# Substitutions in a minibinder designed against a Massilia lipoprotein

The target is an SmpA/OmlA domain-containing lipoprotein from an unclassified Massilia, and the sequence used may cover only one domain. The site spans short helical stretches and adjoining loops, with hydrophobic side chains set among polar and charged ones.

Target sequence: MFWAWLLAFGILQGCLGYSVEVQINTLGHDHFTVKGWAGADQVGRGRMVGSFLSQFPVTQLTRAEIRDLLGEPTGSIGRDDSLCYFVGPTTVVSQYGRGYLLIFFLDQGGKVRAVDIVPPVTIT

Starting binder, 65 residues: NALLDLLEEFPENFENWEERRYSFIDKFQALQPDYSKLSPEEQAEYEKRMAAFFAKLRARREAAQ

Folding the sequences together gives this model.
């Protein structure tokens, strides 16, 4: 199914390291709920991202629908075709801020086309 | 069917919409298996249900404005 290729979350990134899916799952395995996410701190949100991506048909969702689920964005990469949330420990630093930046890239129709996380999550 | 019943239970008024929105989304998801674990045919049906659910949320939000 071509949808499995789209659900790989930037699988070609794996030529130099682990896939986005593996990286996100390293952050934790807490069950995602909208209420739980709304009440969690940045580290707690990181623990729920894997469950969120497993529960929802993310590539069928729009910016507005992601906002309905995750609330207001907490980060930005300076692009109009993205929606971004900081997750994980603030000891992680990048050009965008503190924590891992979870990025939802949008297509021209306003639906999610890819998910990425920066900087790469260290697998231990 | 429990998922259809939940969609029919959406309140006509939207007092406390933000809190009610969380509750409805979480209830809806509690009745569903994870999307990633489904066959392609089951995923297509899941996508239809999710689209209908978000359409109803959108309609309720617009009616409250």
């Amino acid at each position: 199914m071509f949808w499995a290729w789209l659900l790989a979350f930037g699988i070609l990134q794996g030529c130099l390291g682990y896939s986005v899916e593996v990286q996100i799952n390293t952050l934790g395995h807490d069950h995602f709920t909208v209420k739980g996410w709304a009440g969690a701190d940045q580290v707690g949100r990181g623990r729920m991202v894997g469950s969120f991506l497993s529960q929802f048909p993310v590539t069928q969702l729009t910016r507005a629908e992601i906002r309905d689920l995750l609330g207001e964005p907490t980060g930005s990469i300076g692009r109009d075709d993205s929606l971004c949330y900081f997750v994980g420990p603030t000891t992680v630093v990048s050009q965008y801020g503190r924590g891992y930046l979870l990025i939802f890239f949008l297509d021209q129709g306003g639906k999610v086309r890819a998910v990425d996380i920066v900087p790469p999550v260290t697998i231990t | 069917n429990a998922l259809l019943d939940l969609l029919e239970e959406f309140p006509e008024n939207f007092e406390n919409w933000e809190e009610r929105r969380y509750s409805f989304i979480d209830k809806f998801q509690a009745l569903q298996p994870d999307y990633s674990k489904l066959s392609p045919e089951e995923q297509a049906e899941y996508e239809k249900r999710m689209a209908a659910f978000f359409a109803k949320l959108r309609a309720r939000r617009e009616a409250a404005q």

The binder meets the target through its second helix, its third helix and the loop between them. All structures and binding effects described here come from computation, not experiment. Each step alters the baseline, the best design so far, and is compared with it.

## 1. Position 26

Binder Asp26, in the second helix, changes to Glu. The aspartate rests against target Thr33 and Val34 and hydrogen bonds to the backbone of Val34 and Lys35.

The variant is a much poorer predicted binder and is dropped. Glu26 only grazes target Thr33 and Lys35, and binder Met50 shifts from target Phe56 to Leu61. Since the charge is unchanged, the extra methylene probably puts the carboxylate out of register with the backbone.

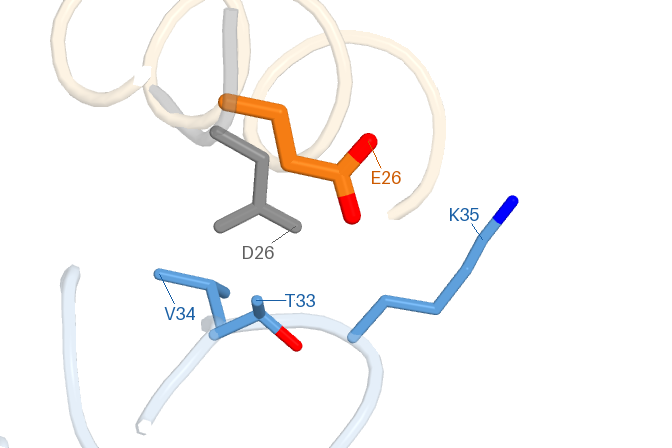
Asp26 to Glu beside target Thr33, Val34 and Lys35, with the old side chain gray, the new one orange and target residues blue. The close-ups each come from a single predicted structure, whose polar contacts are dashed; some don't hold up in repeat predictions, and the text doesn't count them.

## 2. Positions 46 and 61

Two substitutions alter the binder's third helix: Tyr46 to Glu and Arg61 to Ile. Tyr46 lies against target Pro57 and hydrogen bonds to the Gln55 backbone, while Arg61 forms a salt bridge with target Asp68.

The modelled interaction gets much weaker, and neither is kept. No reliable pose emerges. Losing the aromatic ring or the charge pair could each be responsible.

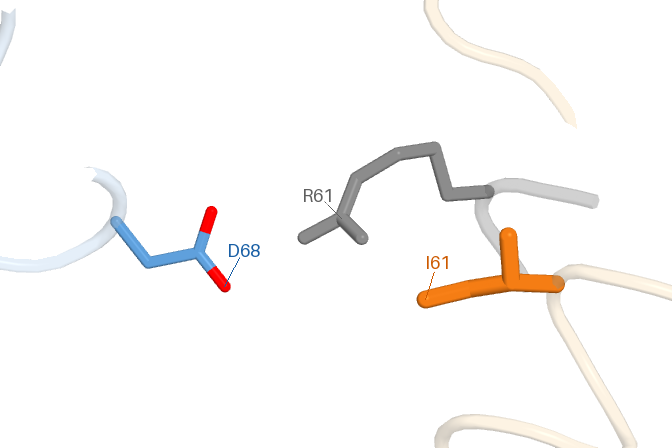
Arg61 to Ile near target Asp68, with the variant overlaid on the baseline pose.

## 3. Positions 26 and 47

This step changes binder Asp26 to Asn and Glu47 to Asp. Asp26 bonds to the backbone of target Val34 and Lys35, and Glu47 touches target Gln60.

The result is a far poorer predicted binder, so the baseline stands. The variant cannot be placed with confidence. Asparagine keeps the size of aspartate but is a weaker hydrogen bond acceptor, which may matter, although the shortening at position 47 could also contribute.

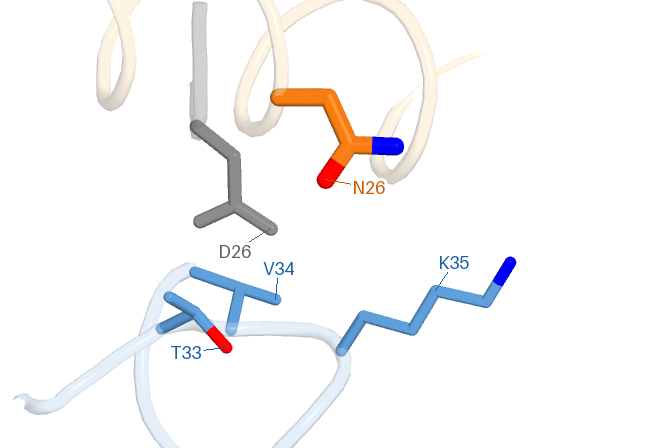
Asp26 to Asn beside target Thr33, Val34 and Lys35.

## 4. Positions 25 and 26

Binder Ile25 goes to Val and Asp26 to Ala. Ile25 sits against target Val34 and Leu69, next to the backbone hydrogen bonds made by Asp26.

The modelled interaction weakens sharply, and the pair is discarded. With no dependable pose, the cause is uncertain: valine offers less hydrophobic surface, and alanine has no side-chain acceptor.

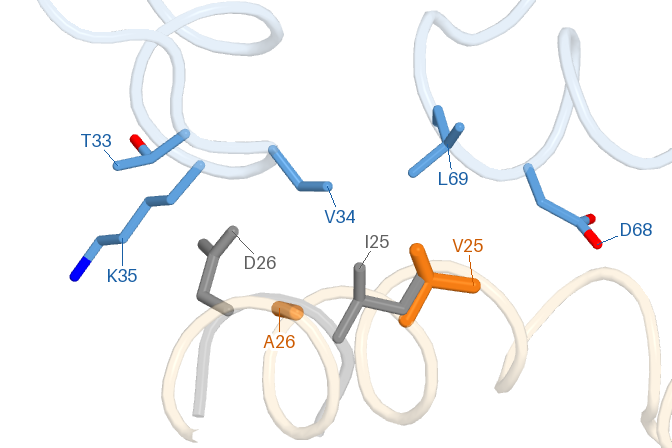
Ile25 to Val and Asp26 to Ala near target Thr33, Val34, Lys35, Asp68 and Leu69.

## 5. Positions 26, 35 and 36

The binder substitutions are Asp26 to Ser, Tyr35 to Phe and Ser36 to Ala. Asp26 engages target Thr33 through Lys35. In the loop, Tyr35 and Ser36 both hydrogen bond to target Ser54, and Tyr35 also contacts Phe56 and Pro57.

This variant is a poorer predicted binder and is set aside. Ser26 makes no lasting contact. Phe35 keeps target Pro57, loses Phe56 and moves its backbone bond to Gln55. Ala36 retains the backbone pairing with target Ser54 but lacks the hydroxyl's bonds. The combined loss of polar contacts is a plausible cause.

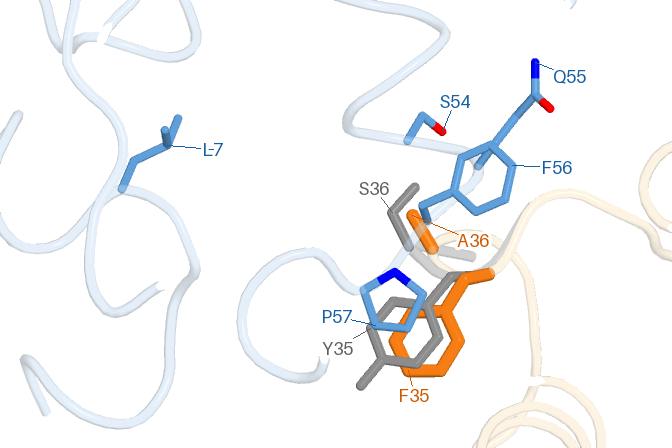
Tyr35 to Phe and Ser36 to Ala near target Ser54, Gln55, Phe56 and Pro57.

## 6. Position 34

In the binder loop, Asp34 changes to Gly. The aspartate hydrogen bonds to target Ser54 and touches both Ser54 and Gln55.

On its own, this substitution makes the modelled interaction much weaker, and it is rejected. The prediction settles on no trustworthy pose. Glycine removes the side chain and adds backbone freedom, so it may both break the hydrogen bond and loosen the loop.

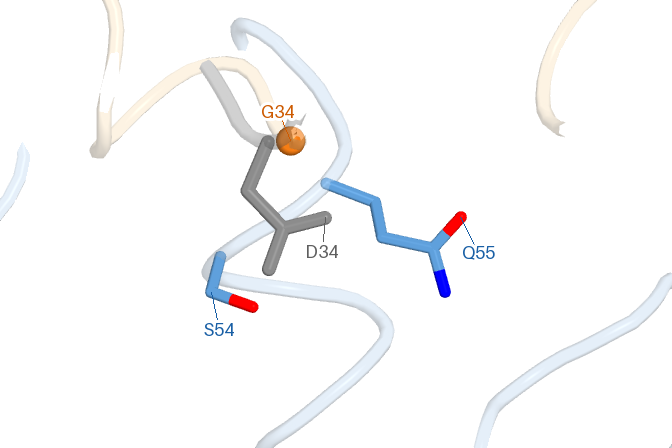
Asp34 to Gly beside target Ser54 and Gln55.

## 7. Positions 26, 34 and 40

Binder Asp26 and Asp34 each change to Glu, and Pro40 to Ala. The aspartates bond to the target's Val34–Lys35 backbone and to its Ser54, respectively. Pro40, in the third helix, has no regular target contact.

A far poorer predicted binder results, leaving the baseline unchanged. Its pose is unresolved. Glu26 is already costly alone in step 1, so little can be concluded about the other two substitutions.

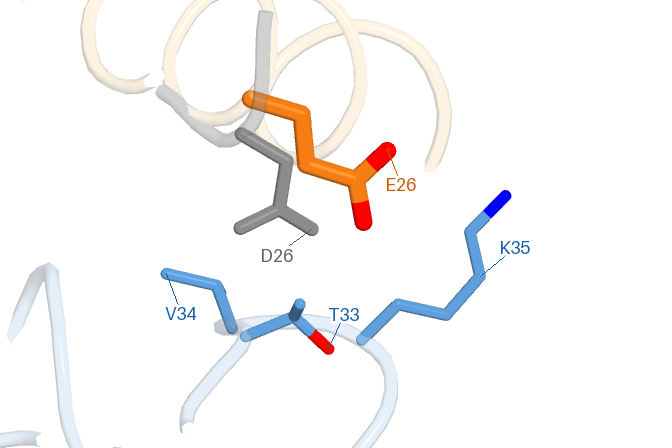
Asp26 to Glu near target Thr33, Val34 and Lys35.

## 8. Positions 35 and 54

Here binder Tyr35 goes to Phe and Phe54 to Pro. Tyr35 contacts target Ser54, Phe56 and Pro57, while Phe54 covers target Leu61, Glu65 and Leu69.

The modelled interaction becomes far weaker, and the variant is dropped without a credible pose. Proline is the likelier cause, because it removes a large hydrophobic group and tends to disrupt a helix, but neither substitution is tested alone.

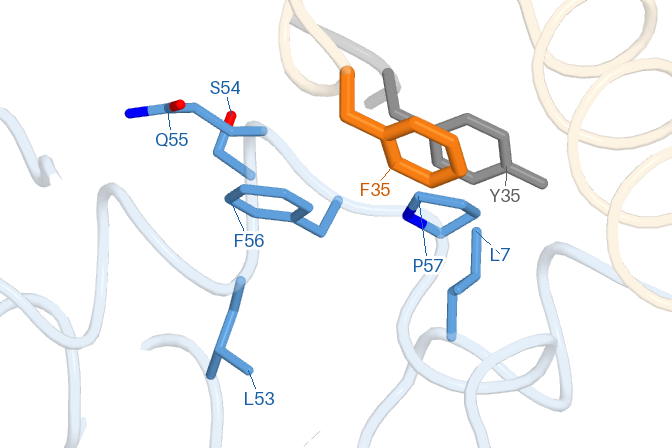
Tyr35 to Phe, overlaid on the baseline pose, near target Ser54, Gln55, Phe56 and Pro57.

## 9. Positions 14, 22 and 44

The step combines binder Phe14 to Pro, Tyr22 to Ile and Ala44 to Glu. Only Tyr22 steadily touches the target, at Val34, Lys35 and Ala38.

The variant is a better predicted binder and becomes the baseline, with all three substitutions. Ile22 keeps target Val34 and Lys35 but not Ala38, and Pro14 and Glu44 stay off the interface. A compact aliphatic group may suit this patch, or the other substitutions may help the fold; the contacts do not settle which.

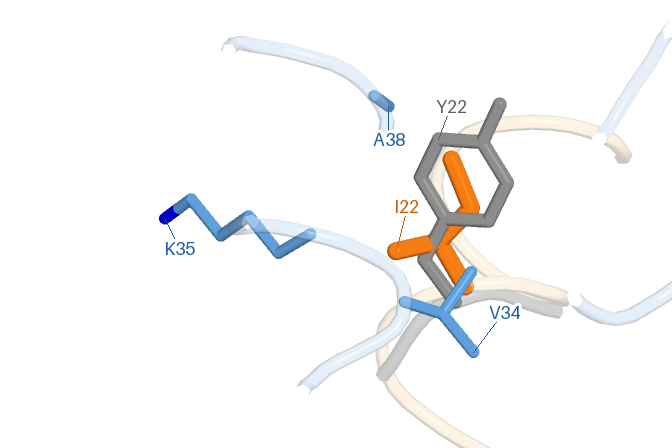
Tyr22 to Ile beside target Val34, Lys35 and Ala38.

## 10. Positions 22, 23 and 49

Binder Ile22 returns to Tyr, together with Ser23 to Asp and Arg49 to Glu. Ile22 lies against target Val34 and Lys35, whereas the other two have no consistent contact.

The modelled interaction gets much weaker, so Ile22, Ser23 and Arg49 stay. No pose is well defined. Because the starting design docks with Tyr22, the added negative charge may share the blame.

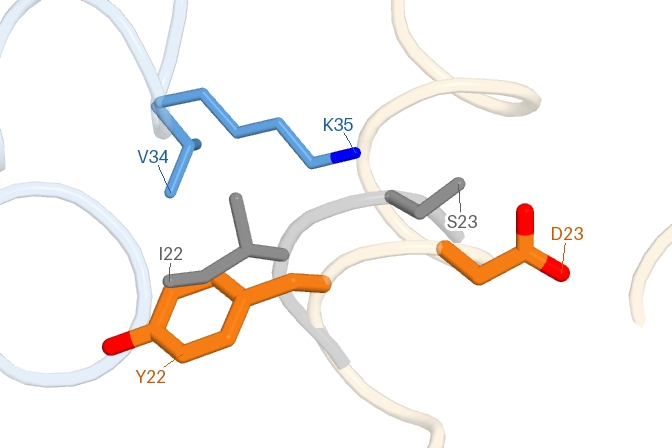
Ile22 to Tyr and Ser23 to Asp near target Val34 and Lys35.

## 11. Positions 20 and 47

Binder Arg20 changes to Ala and Glu47 to Ile. Arg20 makes no sustained contact, and Glu47 rests against target Gln60.

The modelled interaction gets stronger, and both substitutions enter the baseline. Ile47 reaches target Pro57 as well as Gln60, and binder Leu57 now touches target Asp68. A nonpolar side chain plausibly suits the proline ring better than a carboxylate, though Ala20, still off the interface, may contribute by favoring the helix.

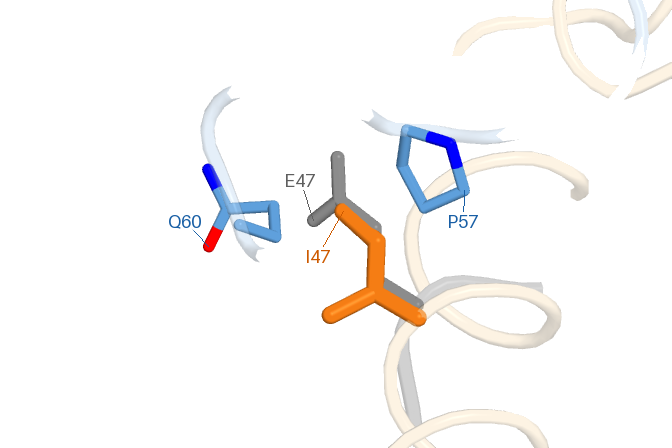
Glu47 to Ile beside target Pro57 and Gln60.

## 12. Position 57

The only substitution is binder Leu57 to Ile, in the third helix. The leucine leans against target Asp68.

Despite the identical mass, the variant is a much poorer predicted binder, and Leu57 is retained. Ile57 hardly reaches target Asp68. Branching closer to the backbone probably shortens its reach and may fit the helix less well.

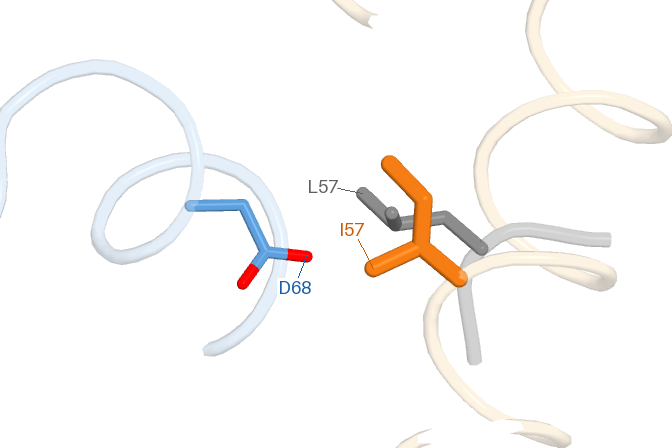
Leu57 to Ile beside target Asp68.

## 13. Positions 26, 37 and 56

Binder Asp26 goes to Glu, Lys37 to Gln and Lys56 to Leu. Asp26 bonds to the target backbone at Val34 and Lys35; neither lysine has a stable contact.

The modelled interaction is far weaker, and none is carried forward. Glu26 keeps only the backbone bond to target Lys35, while Gln37 and Leu56 stay clear of the target. Binder Asp34 loses target Ser54, and Met50 trades target Phe56 for Leu61. New contacts from binder Gln29 to target Gln55 and binder Phe54 to target Asp68 evidently do not compensate. As in step 1, glutamate appears too long.

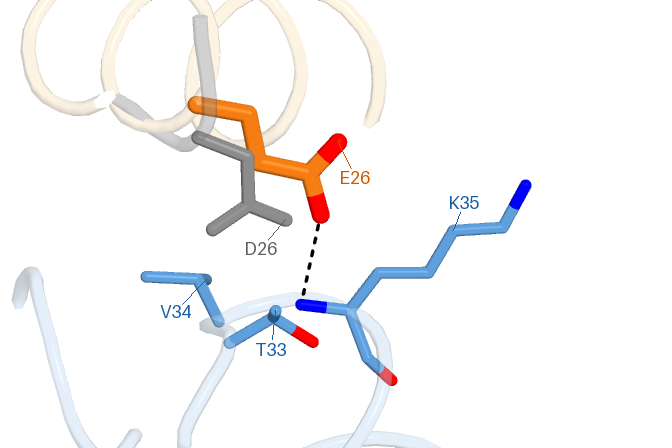
Asp26 to Glu with target Thr33, Val34 and Lys35.

## 14. Position 60

Binder Arg60 changes to Met. The arginine sits in the third helix without any persistent target contact.

This is a better predicted binder, and Met60 joins the baseline. It too stays off the target. Elsewhere, binder Gln29 gains a hydrogen bond to target Gln55, and Met50 gains target Leu61. Binder Ile25, Tyr35 and Ile47 lose contact with target Asp68, Phe56 and Pro57, respectively. The effect seems indirect, and these mixed shifts do not clearly explain it.

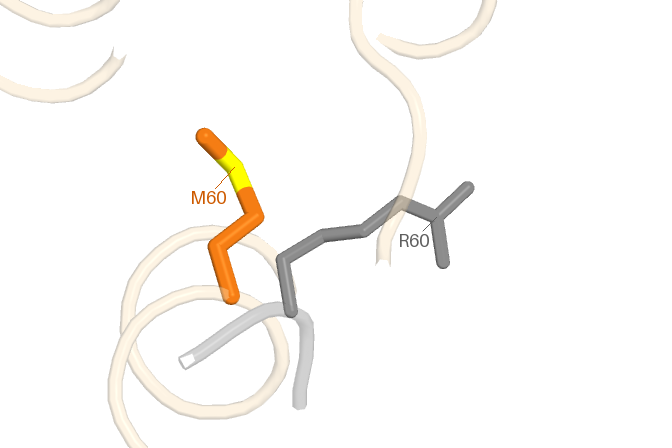
Arg60 to Met, with no target residue near enough to draw.

## 15. Positions 21, 34 and 46

The binder receives Arg21 to Ala, Asp34 to Glu and Tyr46 to Phe. The original side chains hydrogen bond to the target's Asp68 backbone, Ser54 and Gln55 backbone, respectively.

The modelled interaction gets far weaker, and the baseline holds. The variant finds no convincing pose. Each substitution removes or displaces a hydrogen-bonding group, so their individual costs are unknown.

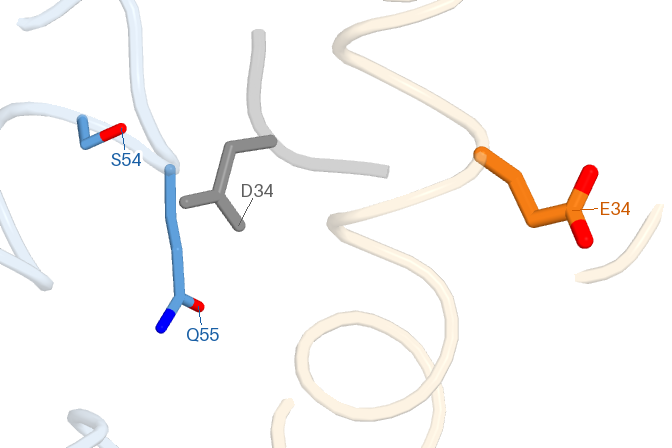
Asp34 to Glu near target Ser54 and Gln55, with the variant overlaid on the baseline pose.

## 16. Position 50

Binder Met50 goes to Trp. The methionine nestles against target Pro57 and Leu61.

The outcome is a much poorer predicted binder, and Met50 stays. Trp50 contacts target Phe56 instead. The contacts lost in step 14 return, but binder Phe54 loses target Leu61, and Asp34 no longer sits snugly against target Ser54. The rigid indole is probably too bulky for a space that flexible methionine can fit.

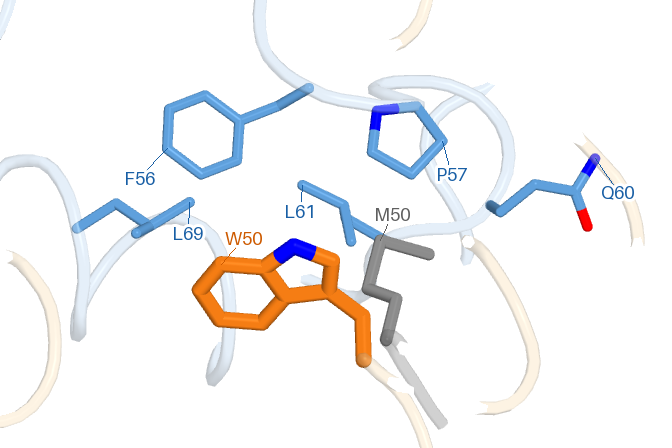
Met50 to Trp among target Phe56, Pro57, Gln60, Leu61 and Leu69.

## 17. Position 22

Binder Ile22 changes to Thr. The isoleucine touches target Val34 and Lys35.

The modelled interaction gets weaker, so Ile22 remains. Thr22 keeps target Lys35 but loses Val34, suggesting that a smaller, more polar side chain covers the valine poorly.

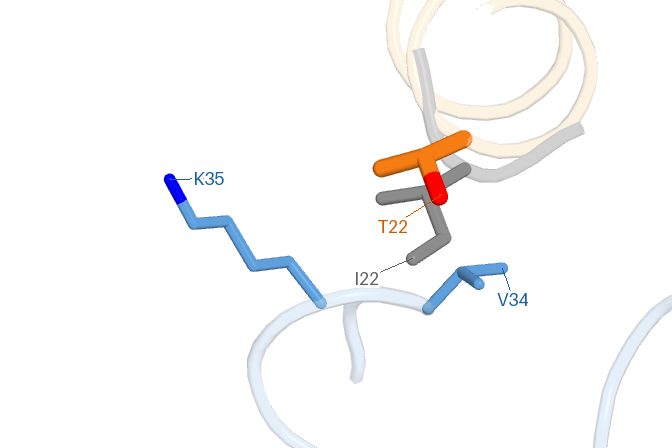
Ile22 to Thr beside target Val34 and Lys35.

## The final design and what the target favors

The best design is the baseline from step 14, a far better predicted binder than the start, with a confidently modelled interface. It carries Phe14 to Pro, Arg20 to Ala, Tyr22 to Ile, Ala44 to Glu, Glu47 to Ile and Arg60 to Met.

Final binder: NALLDLLEEFPENPENWEEARISFIDKFQALQPDYSKLSPEEQEEYIKRMAAFFAKLRAMREAAQ

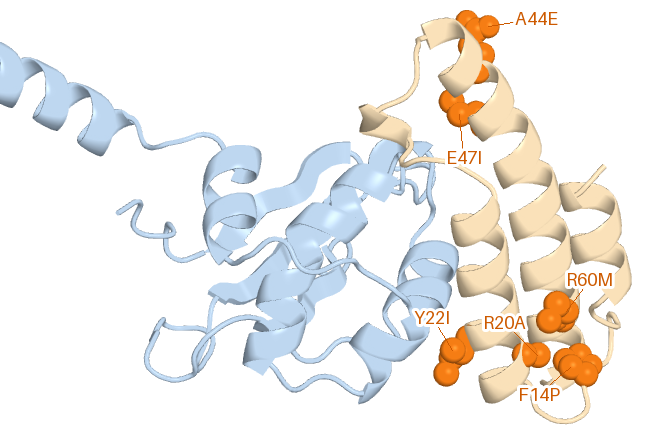
The final complex, with the target pale blue, the binder pale orange and side chains that differ from the start as orange spheres.

The predictions favor short polar side chains at the binder's anchor points: Asp26 against the backbone of target Val34 and Lys35, and Asp34, supported by Ser36, at target Ser54. Every variant altering either aspartate is a poorer predicted binder, though only Glu26 and Gly34 are tested alone.

They also favor closely fitted nonpolar groups: binder Ile22 and Ile25 at target Val34, Ile47 at target Gln60, Met50 and Phe54 around target Leu61, and Leu57 beside target Asp68. Binder Tyr35 and Tyr46 cover target Pro57, Gln29 meets target Gln55 and Phe56, and Arg21 and Arg61 engage target Asp68. Of these, only positions 22, 50 and 57 are varied singly, so the other preferences are less certain.

The clearest things to avoid, according to the predictions, are a longer acid at binder position 26, glycine at 34, a small polar group at 22, a bulky ring at 50 and branching near the backbone at 57.